# Antibody Fv variants against an Eikenella EFTu/EF1A C-terminal domain-containing protein

Target sequence: MFAATVVFFRNRSEDFPVEAFPQRIRSRTHFPAEGYRPHFAPKGSREMLGIVFATFEHTRFDEPLQAGLDYLYPDRVDYSALRPGTEFWIMEGGTAVGEGVIIANGHPSAKQAT

Starting Fv: VH: QVQLQESGPGLVKPSETLSLTCTVSGFSVSNYNWHWVRQAPGKGLEWLGVISKSEDTYYNTPFTSRLTISVDTSKNQFSLKLSSVTAADTAVYYCARDHLTPFDHWGQGTLVTVSS VL: EIVLTQSPDFQSVTPKEKVTITCRASQSVLYDLHWYQQKPDQSPKLLIKHASLLESGIPSRFSGSGSGTDFTLTINSLEAEDAATYYCQQNENHLSTFGQGTKLEIK

Predicted complex (target, then binder):
Amino acid sequence: MFAATVVFFRNRSEDFPVEAFPQRIRSRTHFPAEGYRPHFAPKGSREMLGIVFATFEHTRFDEPLQAGLDYLYPDRVDYSALRPGTEFWIMEGGTAVGEGVIIANGHPSAKQAT
Amino acid sequence: QVQLQESGPGLVKPSETLSLTCTVSGFSVSNYNWHWVRQAPGKGLEWLGVISKSEDTYYNTPFTSRLTISVDTSKNQFSLKLSSVTAADTAVYYCARDHLTPFDHWGQGTLVTVSS
Amino acid sequence: EIVLTQSPDFQSVTPKEKVTITCRASQSVLYDLHWYQQKPDQSPKLLIKHASLLESGIPSRFSGSGSGTDFTLTINSLEAEDAATYYCQQNENHLSTFGQGTKLEIK
Repeated sequence: MFAATVVFFRNRSEDFPVEAFPQRIRSRTHFPAEGYRPHFAPKGSREMLGIVFATFEHTRFDEPLQAGLDYLYPDRVDYSALRPGTEFWIMEGGTAVGEGVIIANGHPSAKQAT
Repeated sequence: QVQLQESGPGLVKPSETLSLTCTVSGFSVSNYNWHWVRQAPGKGLEWLGVISKSEDTYYNTPFTSRLTISVDTSKNQFSLKLSSVTAADTAVYYCARDHLTPFDHWGQGTLVTVSS
Repeated sequence: EIVLTQSPDFQSVTPKEKVTITCRASQSVLYDLHWYQQKPDQSPKLLIKHASLLESGIPSRFSGSGSGTDFTLTINSLEAEDAATYYCQQNENHLSTFGQGTKLEIK
């Protein structure tokens, strides 16, 4: 389990070009529940990394929130890009619904097979 | 480059309203949360309040009846009004930016003296 | 309201020494604890974000640790330019608070 600060977007309805991956930024209509399984896309990268939201604090759009996270595929996917300080997009398909930063104690070399 | 600059009168009479503006350059004011913090001479930092990018406001409890924070997107500015000031409101006033990294940018501060 | 209590209030230190400053929160803030340096007549400057992440441009002699209620700022080999006041800050639910500050002076 590792921690991140995340922001879920509010009142965004525009196409917003993102150099690495997302073609759109959109608001969610409802806050995600625990067990939510988006992808994290490190900013400036093409990687789409499956993540599980285990815990997070009270939820409001456009507010920084702390979340407890796990890797969705720890034995099959290289998560080494998700190091402390890494900024990322929270992705649902090709659409960014939020962003965040890895805070602490994610495994520094997140290759789970090593 | 992001820069924040406070502006406003340096001297305010007791019982009047202290009014300050923070001018933002380098980024749109609508994409971040904006805070006001003050520091009385020789004292520590005191958080006053925030306006979120959704324009919701949150104020430190002692200030809820006197403090107003607002944003003017056309001028790329946000502002503070503190009503009914006393000598206890004499301080350096700072504006600050917040997002994923809290308070990563601060203005240089402006001293406001409350005096007859 | 979340109260942050720093220790010590003041410390006189010799260059090259390791300096440790603590911050205790009245309730858990998880990792939402940040450290600032303020030199006389200057604005505060962010040093450490999210308990342990070094802000860009900050010397590596600075480090932060902790989670929940107990946090530590460490200066591993103090330099004369590190004489300043240090503040911890939390930003939970948009209701921010600062610690009372810790002043470091050079002997």

The target was a translation elongation factor EFTu/EF1A C-terminal domain-containing protein from Eikenella, or possibly one domain of it. The site spanned strands carrying Ala3, Thr5, Gln66 and Glu99 to Ala104, and loops carrying Arg10, Asp62 and Glu63. It thus offered a partly nonpolar surface alongside several charged side chains.

Binder residues are marked VH or VL, and numbering is sequential along each chain. All structures and outcomes here were computational predictions, untested by experiment.

## Trial 1: VH Lys53Arg

The starting Fv was the first template, meaning the best design so far. Its VH Lys53, in CDR-H2, lay against target Asp62 and formed a salt bridge with it. Per the model, arginine here probably enhanced recognition of the target, and the variant became the template.

VH Arg53 kept that bridge, added one to target Glu99 and touched Phe9. VH His99 switched its hydrogen bond from target Glu99 to Glu87. Arginine's longer reach and broad charged group may have let it span both acids.

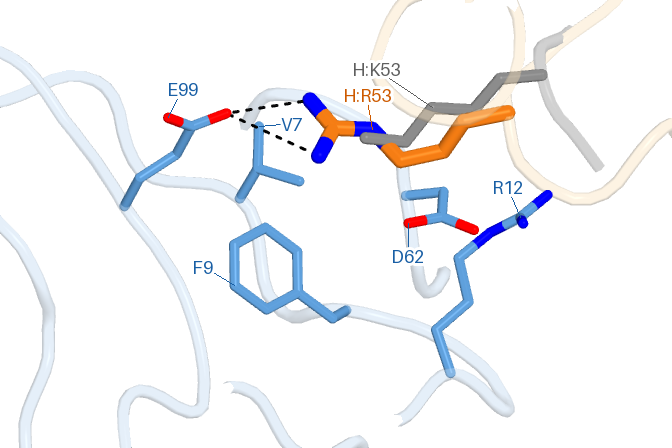
VH Lys53Arg, with the old side chain in gray, the new one in orange and target residues, including Phe9, Asp62 and Glu99, in blue. Throughout, dashed lines are the polar contacts of just the one model drawn; the text follows the consensus of the predictions, so the two can differ.

## Trial 2: VH Tyr58Asn/VL Leu95Arg

VH Tyr58 in CDR-H2 leaned on target Arg60 and hydrogen-bonded to it, while VL Leu95 in CDR-L3 had no lasting target contact. The predicted verdict on the pair was beneficial, and both mutations were carried forward.

Neither new side chain held a target contact, although VH His99 returned to target Glu99 and reached Val7. The contacts did not explain the gain, and neither mutation could be credited alone.

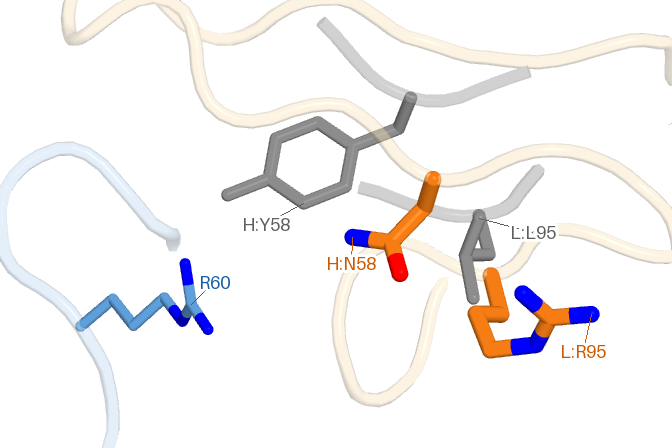
VH Tyr58Asn/VL Leu95Arg, shown with target Arg60.

## Trial 3: VH Asn33Lys

VH Asn33 in CDR-H1 hydrogen-bonded to the backbone of target Asp62. The model said lysine weakened the interface, so the template stood.

VH Lys33 traded that bond for a salt bridge to target Glu63, and VL His94 lost target Pro64. A short amide fitted to the backbone was probably worth more than a flexible charge pair.

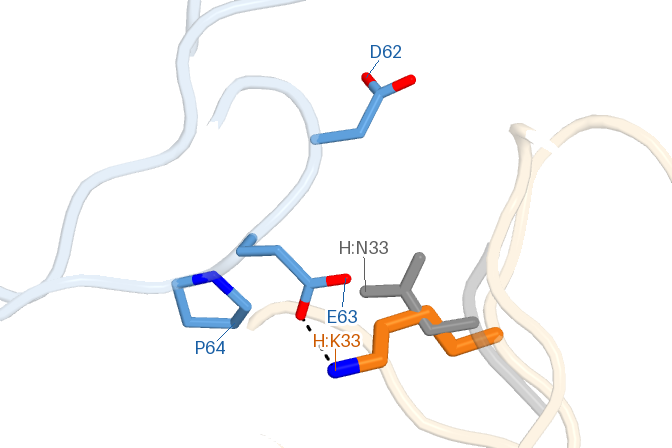
VH Asn33Lys beside target Asp62, Glu63 and Pro64.

## Trial 4: VH Arg53Lys/VL Tyr31Ser

VH Arg53 formed a salt bridge with target Asp62. VL Tyr31 in CDR-L1 covered target Ala3, Ile103, Ala104 and Pro108, hydrogen-bonded to the Gly106 backbone and held Gln66 through its own backbone. Following these mutations, predicted binding was greatly reduced, and neither was kept.

VL Ser31 retained only the backbone bond, and VH Lys53 paired with target Glu99 instead. Uncovering the nonpolar patch was probably costly, but lysine had also trailed arginine in trial 1, so both mutations may have contributed.

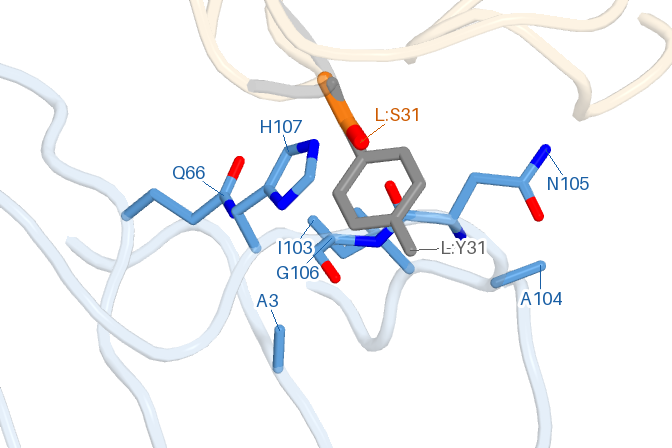
VL Tyr31Ser among target residues including Ala3, Gln66, Ile103 and Ala104.

## Trial 5: VH His99Thr/VL Tyr31Asp

VH His99 in CDR-H3 touched target Val7 and hydrogen-bonded to Glu99, while VL Tyr31 covered the patch around target Ile103. Per the model, this pair probably impaired recognition severely, and the template was retained.

The variant could not be placed reliably on the target, so its contacts were unknown. A carboxylate would be expected to suit a nonpolar patch poorly, though its effect could not be separated from the threonine's.

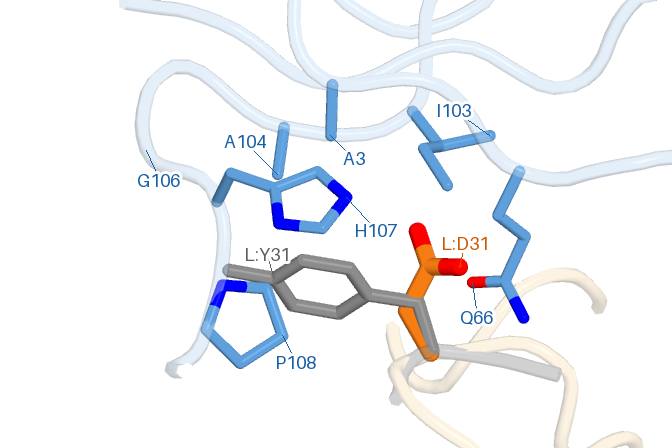
VL Tyr31Asp, overlaid on the template's pose, with target residues including Ala3, Ile103 and Pro108.

## Trial 6: VL Glu92Thr

VL Glu92 in CDR-L3 hydrogen-bonded to target Gln66. The computed verdict on threonine was inconsequential, and glutamate stayed.

VL Thr92 made no persistent target contact. The lost bond probably mattered little because the CDR-L1 backbone also held target Gln66.

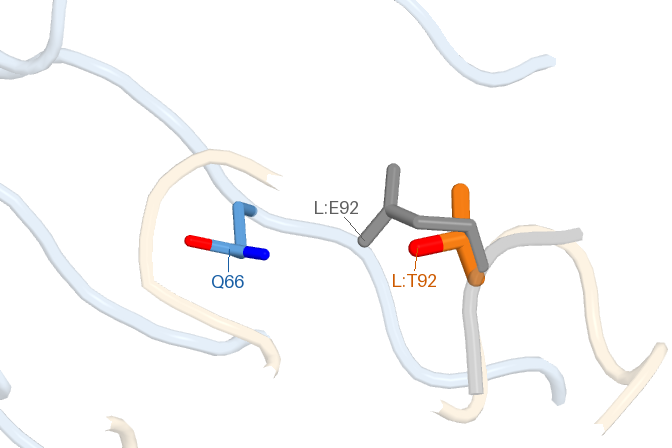
VL Glu92Thr next to target Gln66.

## Trial 7: VH His99Arg/VL His94Tyr

VH His99 contacted target Val7 and Glu99, and VL His94 in CDR-L3 rested on target Glu63 and Pro64. The model said the pair left the interface about as strong as before, so the template was unchanged.

VL Tyr94 preserved the histidine's contacts, as one flat ring replacing another might. VH Arg99 touched target Phe16 and formed a salt bridge with Glu99, but also approached target Lys43. Attraction and repulsion may have roughly cancelled.

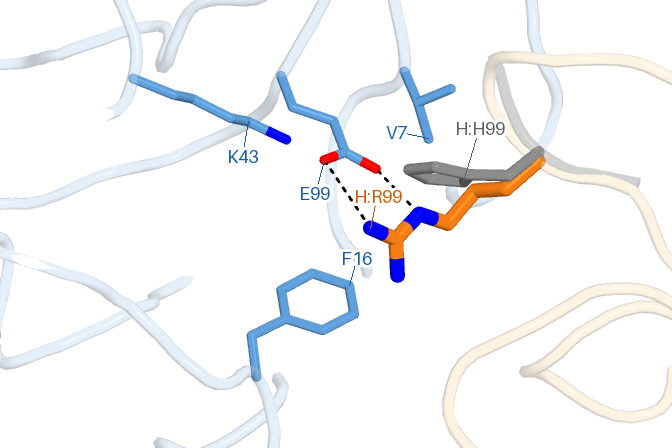
VH His99Arg with target Val7, Phe16, Lys43 and Glu99.

## Trial 8: VL Leu53Ser

VL Leu53 in CDR-L2 sat against target Pro84 and Ile103. Following the change to serine, modelled binding fell sharply, and leucine was kept.

VL Ser53 only grazed target Gly85, and VH His99 lost target Val7 and Glu99. Serine was probably too small and polar to cover this hydrophobic spot.

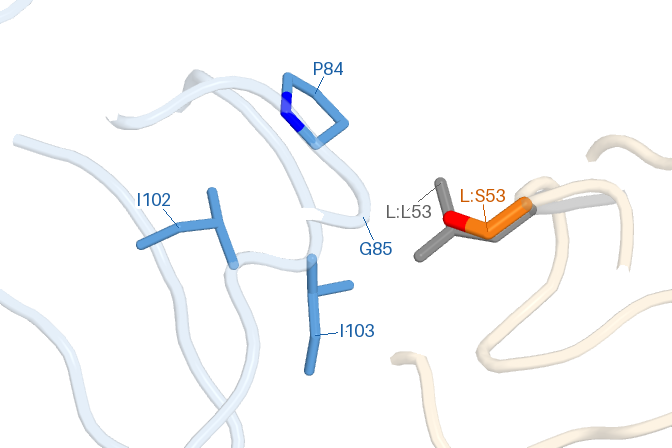
VL Leu53Ser with target Pro84, Gly85, Ile102 and Ile103.

## Trial 9: VL His50Met

VL His50 in CDR-L2 lay across target Thr5 and Ile103. The model said methionine weakened the interface greatly, and the mutation was dropped.

VL Met50 touched the same residues, so its own contacts did not explain the loss. A rigid, polar ring may have fitted these strands better than a flexible chain. VH His99 again let go of target Val7 and Glu99.

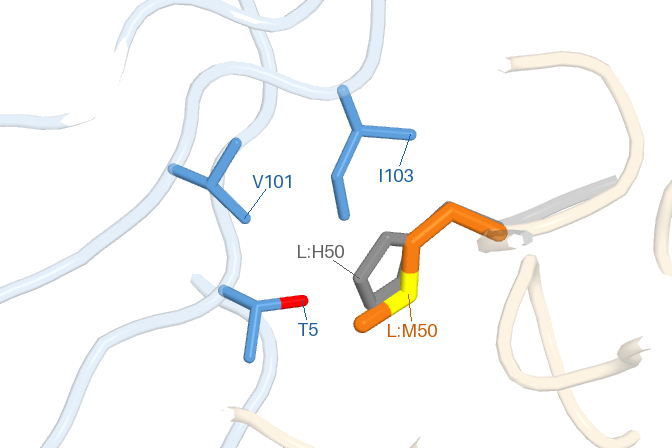
VL His50Met against target Thr5, Val101 and Ile103.

## Trial 10: VH Arg53His/VL His94Asn

VH Arg53 paired with target Asp62, close to the like-charged target Arg12, and VL His94 touched target Glu63 and Pro64. Following the two mutations, predicted binding was reduced, and the template stood.

VH His53 hydrogen-bonded to the backbone of target Arg10 but made no salt bridge, and VL Asn94 touched only target Glu63. Losing a positive charge beside an acid was a plausible cause, although neither mutation was tested alone.

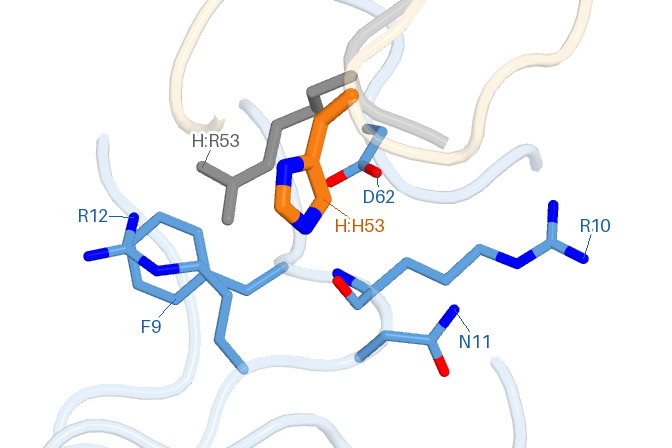
VH Arg53His near target Phe9 to Arg12 and Asp62.

## Trial 11: VH Thr101Ala

VH Thr101 in CDR-H3 had no consistent target contact in the template. Per the model, alanine probably enhanced recognition, and this variant became the template.

VH Ala101 settled against target Pro64. VH Arg53 regained its bridge to target Glu99, VL His50 reached target Val101, and VH His99 exchanged target Val7 and Glu99 for Glu87. The smaller side chain may have allowed a closer fit.

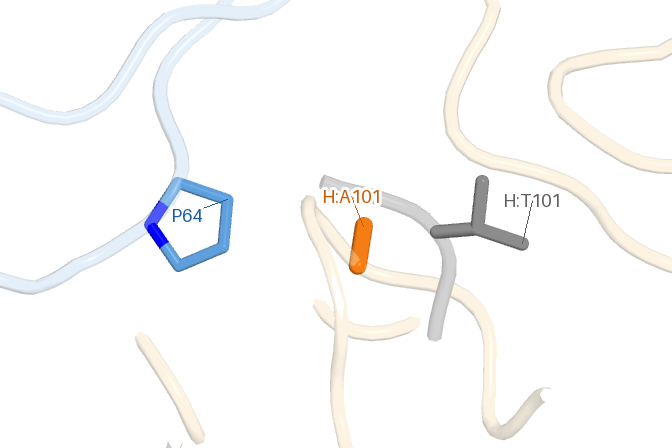
VH Thr101Ala beside target Pro64.

## Trial 12: VL Leu53Ser

In the new template, VL Leu53 touched target Pro84 and Gly85. The predicted verdict on serine was detrimental, so leucine remained.

VL Ser53 had no stable hold on the target. The penalty was milder than in trial 8, but both results suggested a need for nonpolar bulk near target Pro84.

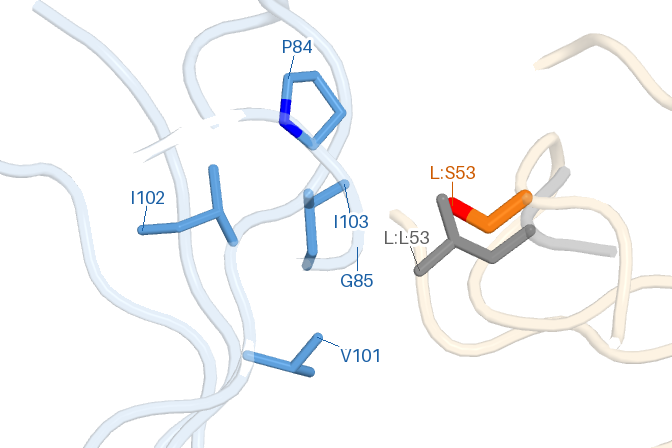
VL Leu53Ser with target Pro84, Gly85 and Val101 to Ile103.

## Trial 13: VL Leu30Gly

VL Leu30 in CDR-L1 rested against target Gln66. The model said glycine left the strength of the interface essentially intact, and the template did not change.

VL Gly30 merely brushed target Gln66. Leucine's contact with that polar residue had apparently contributed little.

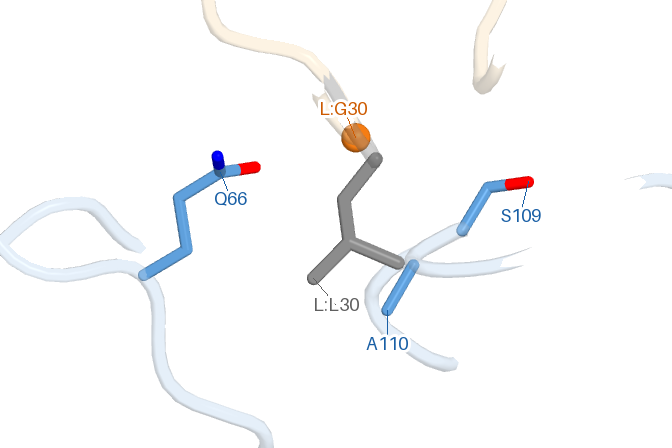
VL Leu30Gly with target Gln66, Ser109 and Ala110.

## Trial 14: VL Leu30Ile/VL Glu92Arg

VL Leu30 touched target Gln66, and VL Glu92 hydrogen-bonded to it. Following both mutations, computed binding was about the same, and neither was adopted.

VL Ile30 kept the contact, while VL Arg92 formed a salt bridge with target Glu57 instead. That bridge may only have offset the lost bond, though trials 6 and 13 suggested that both positions were simply tolerant.

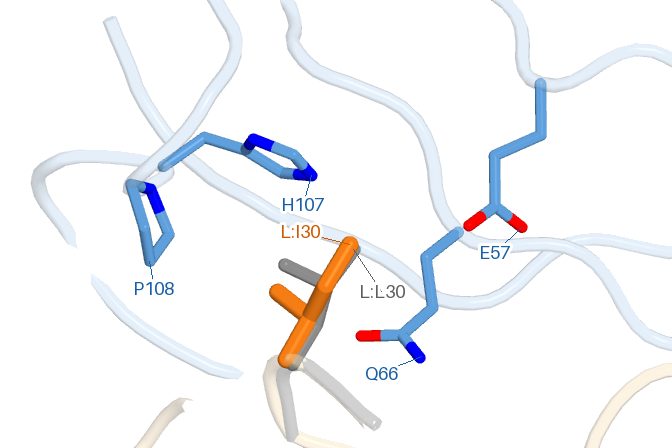
VL Leu30Ile with target Glu57, Gln66, His107 and Pro108.

## Trial 15: VL Val29Ile

VL Val29 in CDR-L1 hydrogen-bonded to target Gln66 through its backbone. Per the model, isoleucine probably left recognition intact, and valine stayed.

VL Ile29 made the same bond, which presumably did not depend on an extra side-chain carbon.

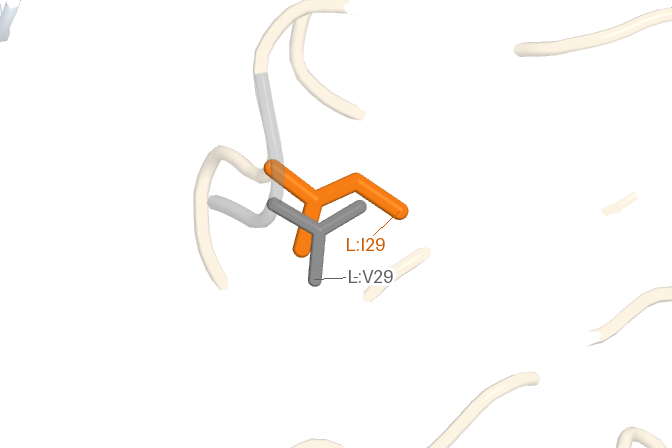
VL Val29Ile, with no target residue near enough to be drawn.

## Final design and target preferences

The best design was the template from trial 11, carrying VH Lys53Arg/Tyr58Asn/Thr101Ala and VL Leu95Arg. It was predicted to be far better than the start, with a confidently modelled interface.

Final Fv: VH: QVQLQESGPGLVKPSETLSLTCTVSGFSVSNYNWHWVRQAPGKGLEWLGVISRSEDTNYNTPFTSRLTISVDTSKNQFSLKLSSVTAADTAVYYCARDHLAPFDHWGQGTLVTVSS VL: EIVLTQSPDFQSVTPKEKVTITCRASQSVLYDLHWYQQKPDQSPKLLIKHASLLESGIPSRFSGSGSGTDFTLTINSLEAEDAATYYCQQNENHRSTFGQGTKLEIK

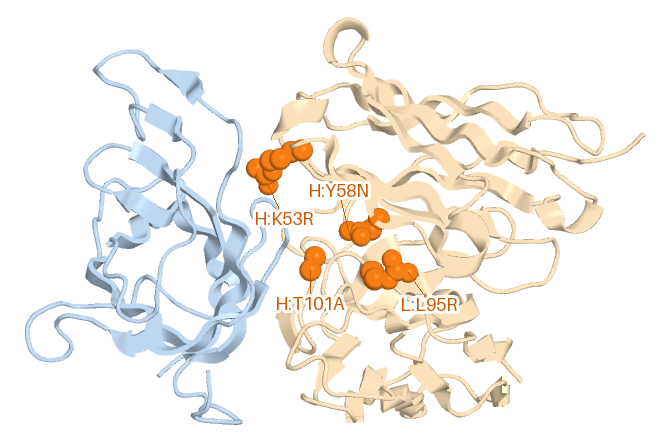
The final complex, with the target in pale blue, the binder in pale orange and side chains that differ from the start as orange spheres.

Around target Ala3, Thr5, Pro84 and Ile103, the predictions favored histidine at VL 50, nonpolar leucine at VL 53 and probably aromatic tyrosine at VL 31, which was changed only alongside other mutations. Near the acidic loop, they favored arginine at VH 53 to span target Asp62 and Glu99, asparagine at VH 33 to bond to the backbone, and small alanine at VH 101 against target Pro64. VH Asn58 and VL Arg95 were favored as a pair, for unclear reasons. VH Leu100 lay on the strands and VH Asp56 paired with target Arg10, but neither was varied.

VL 29, 30 and 92 tolerated the replacements tried, as did VH 99 and VL 94 when changed together to arginine and tyrosine. The predictions argued against small polar or acidic residues over the nonpolar surface, methionine at VL 50 and lysine at VH 33. A new salt bridge did not by itself guarantee better predicted binding.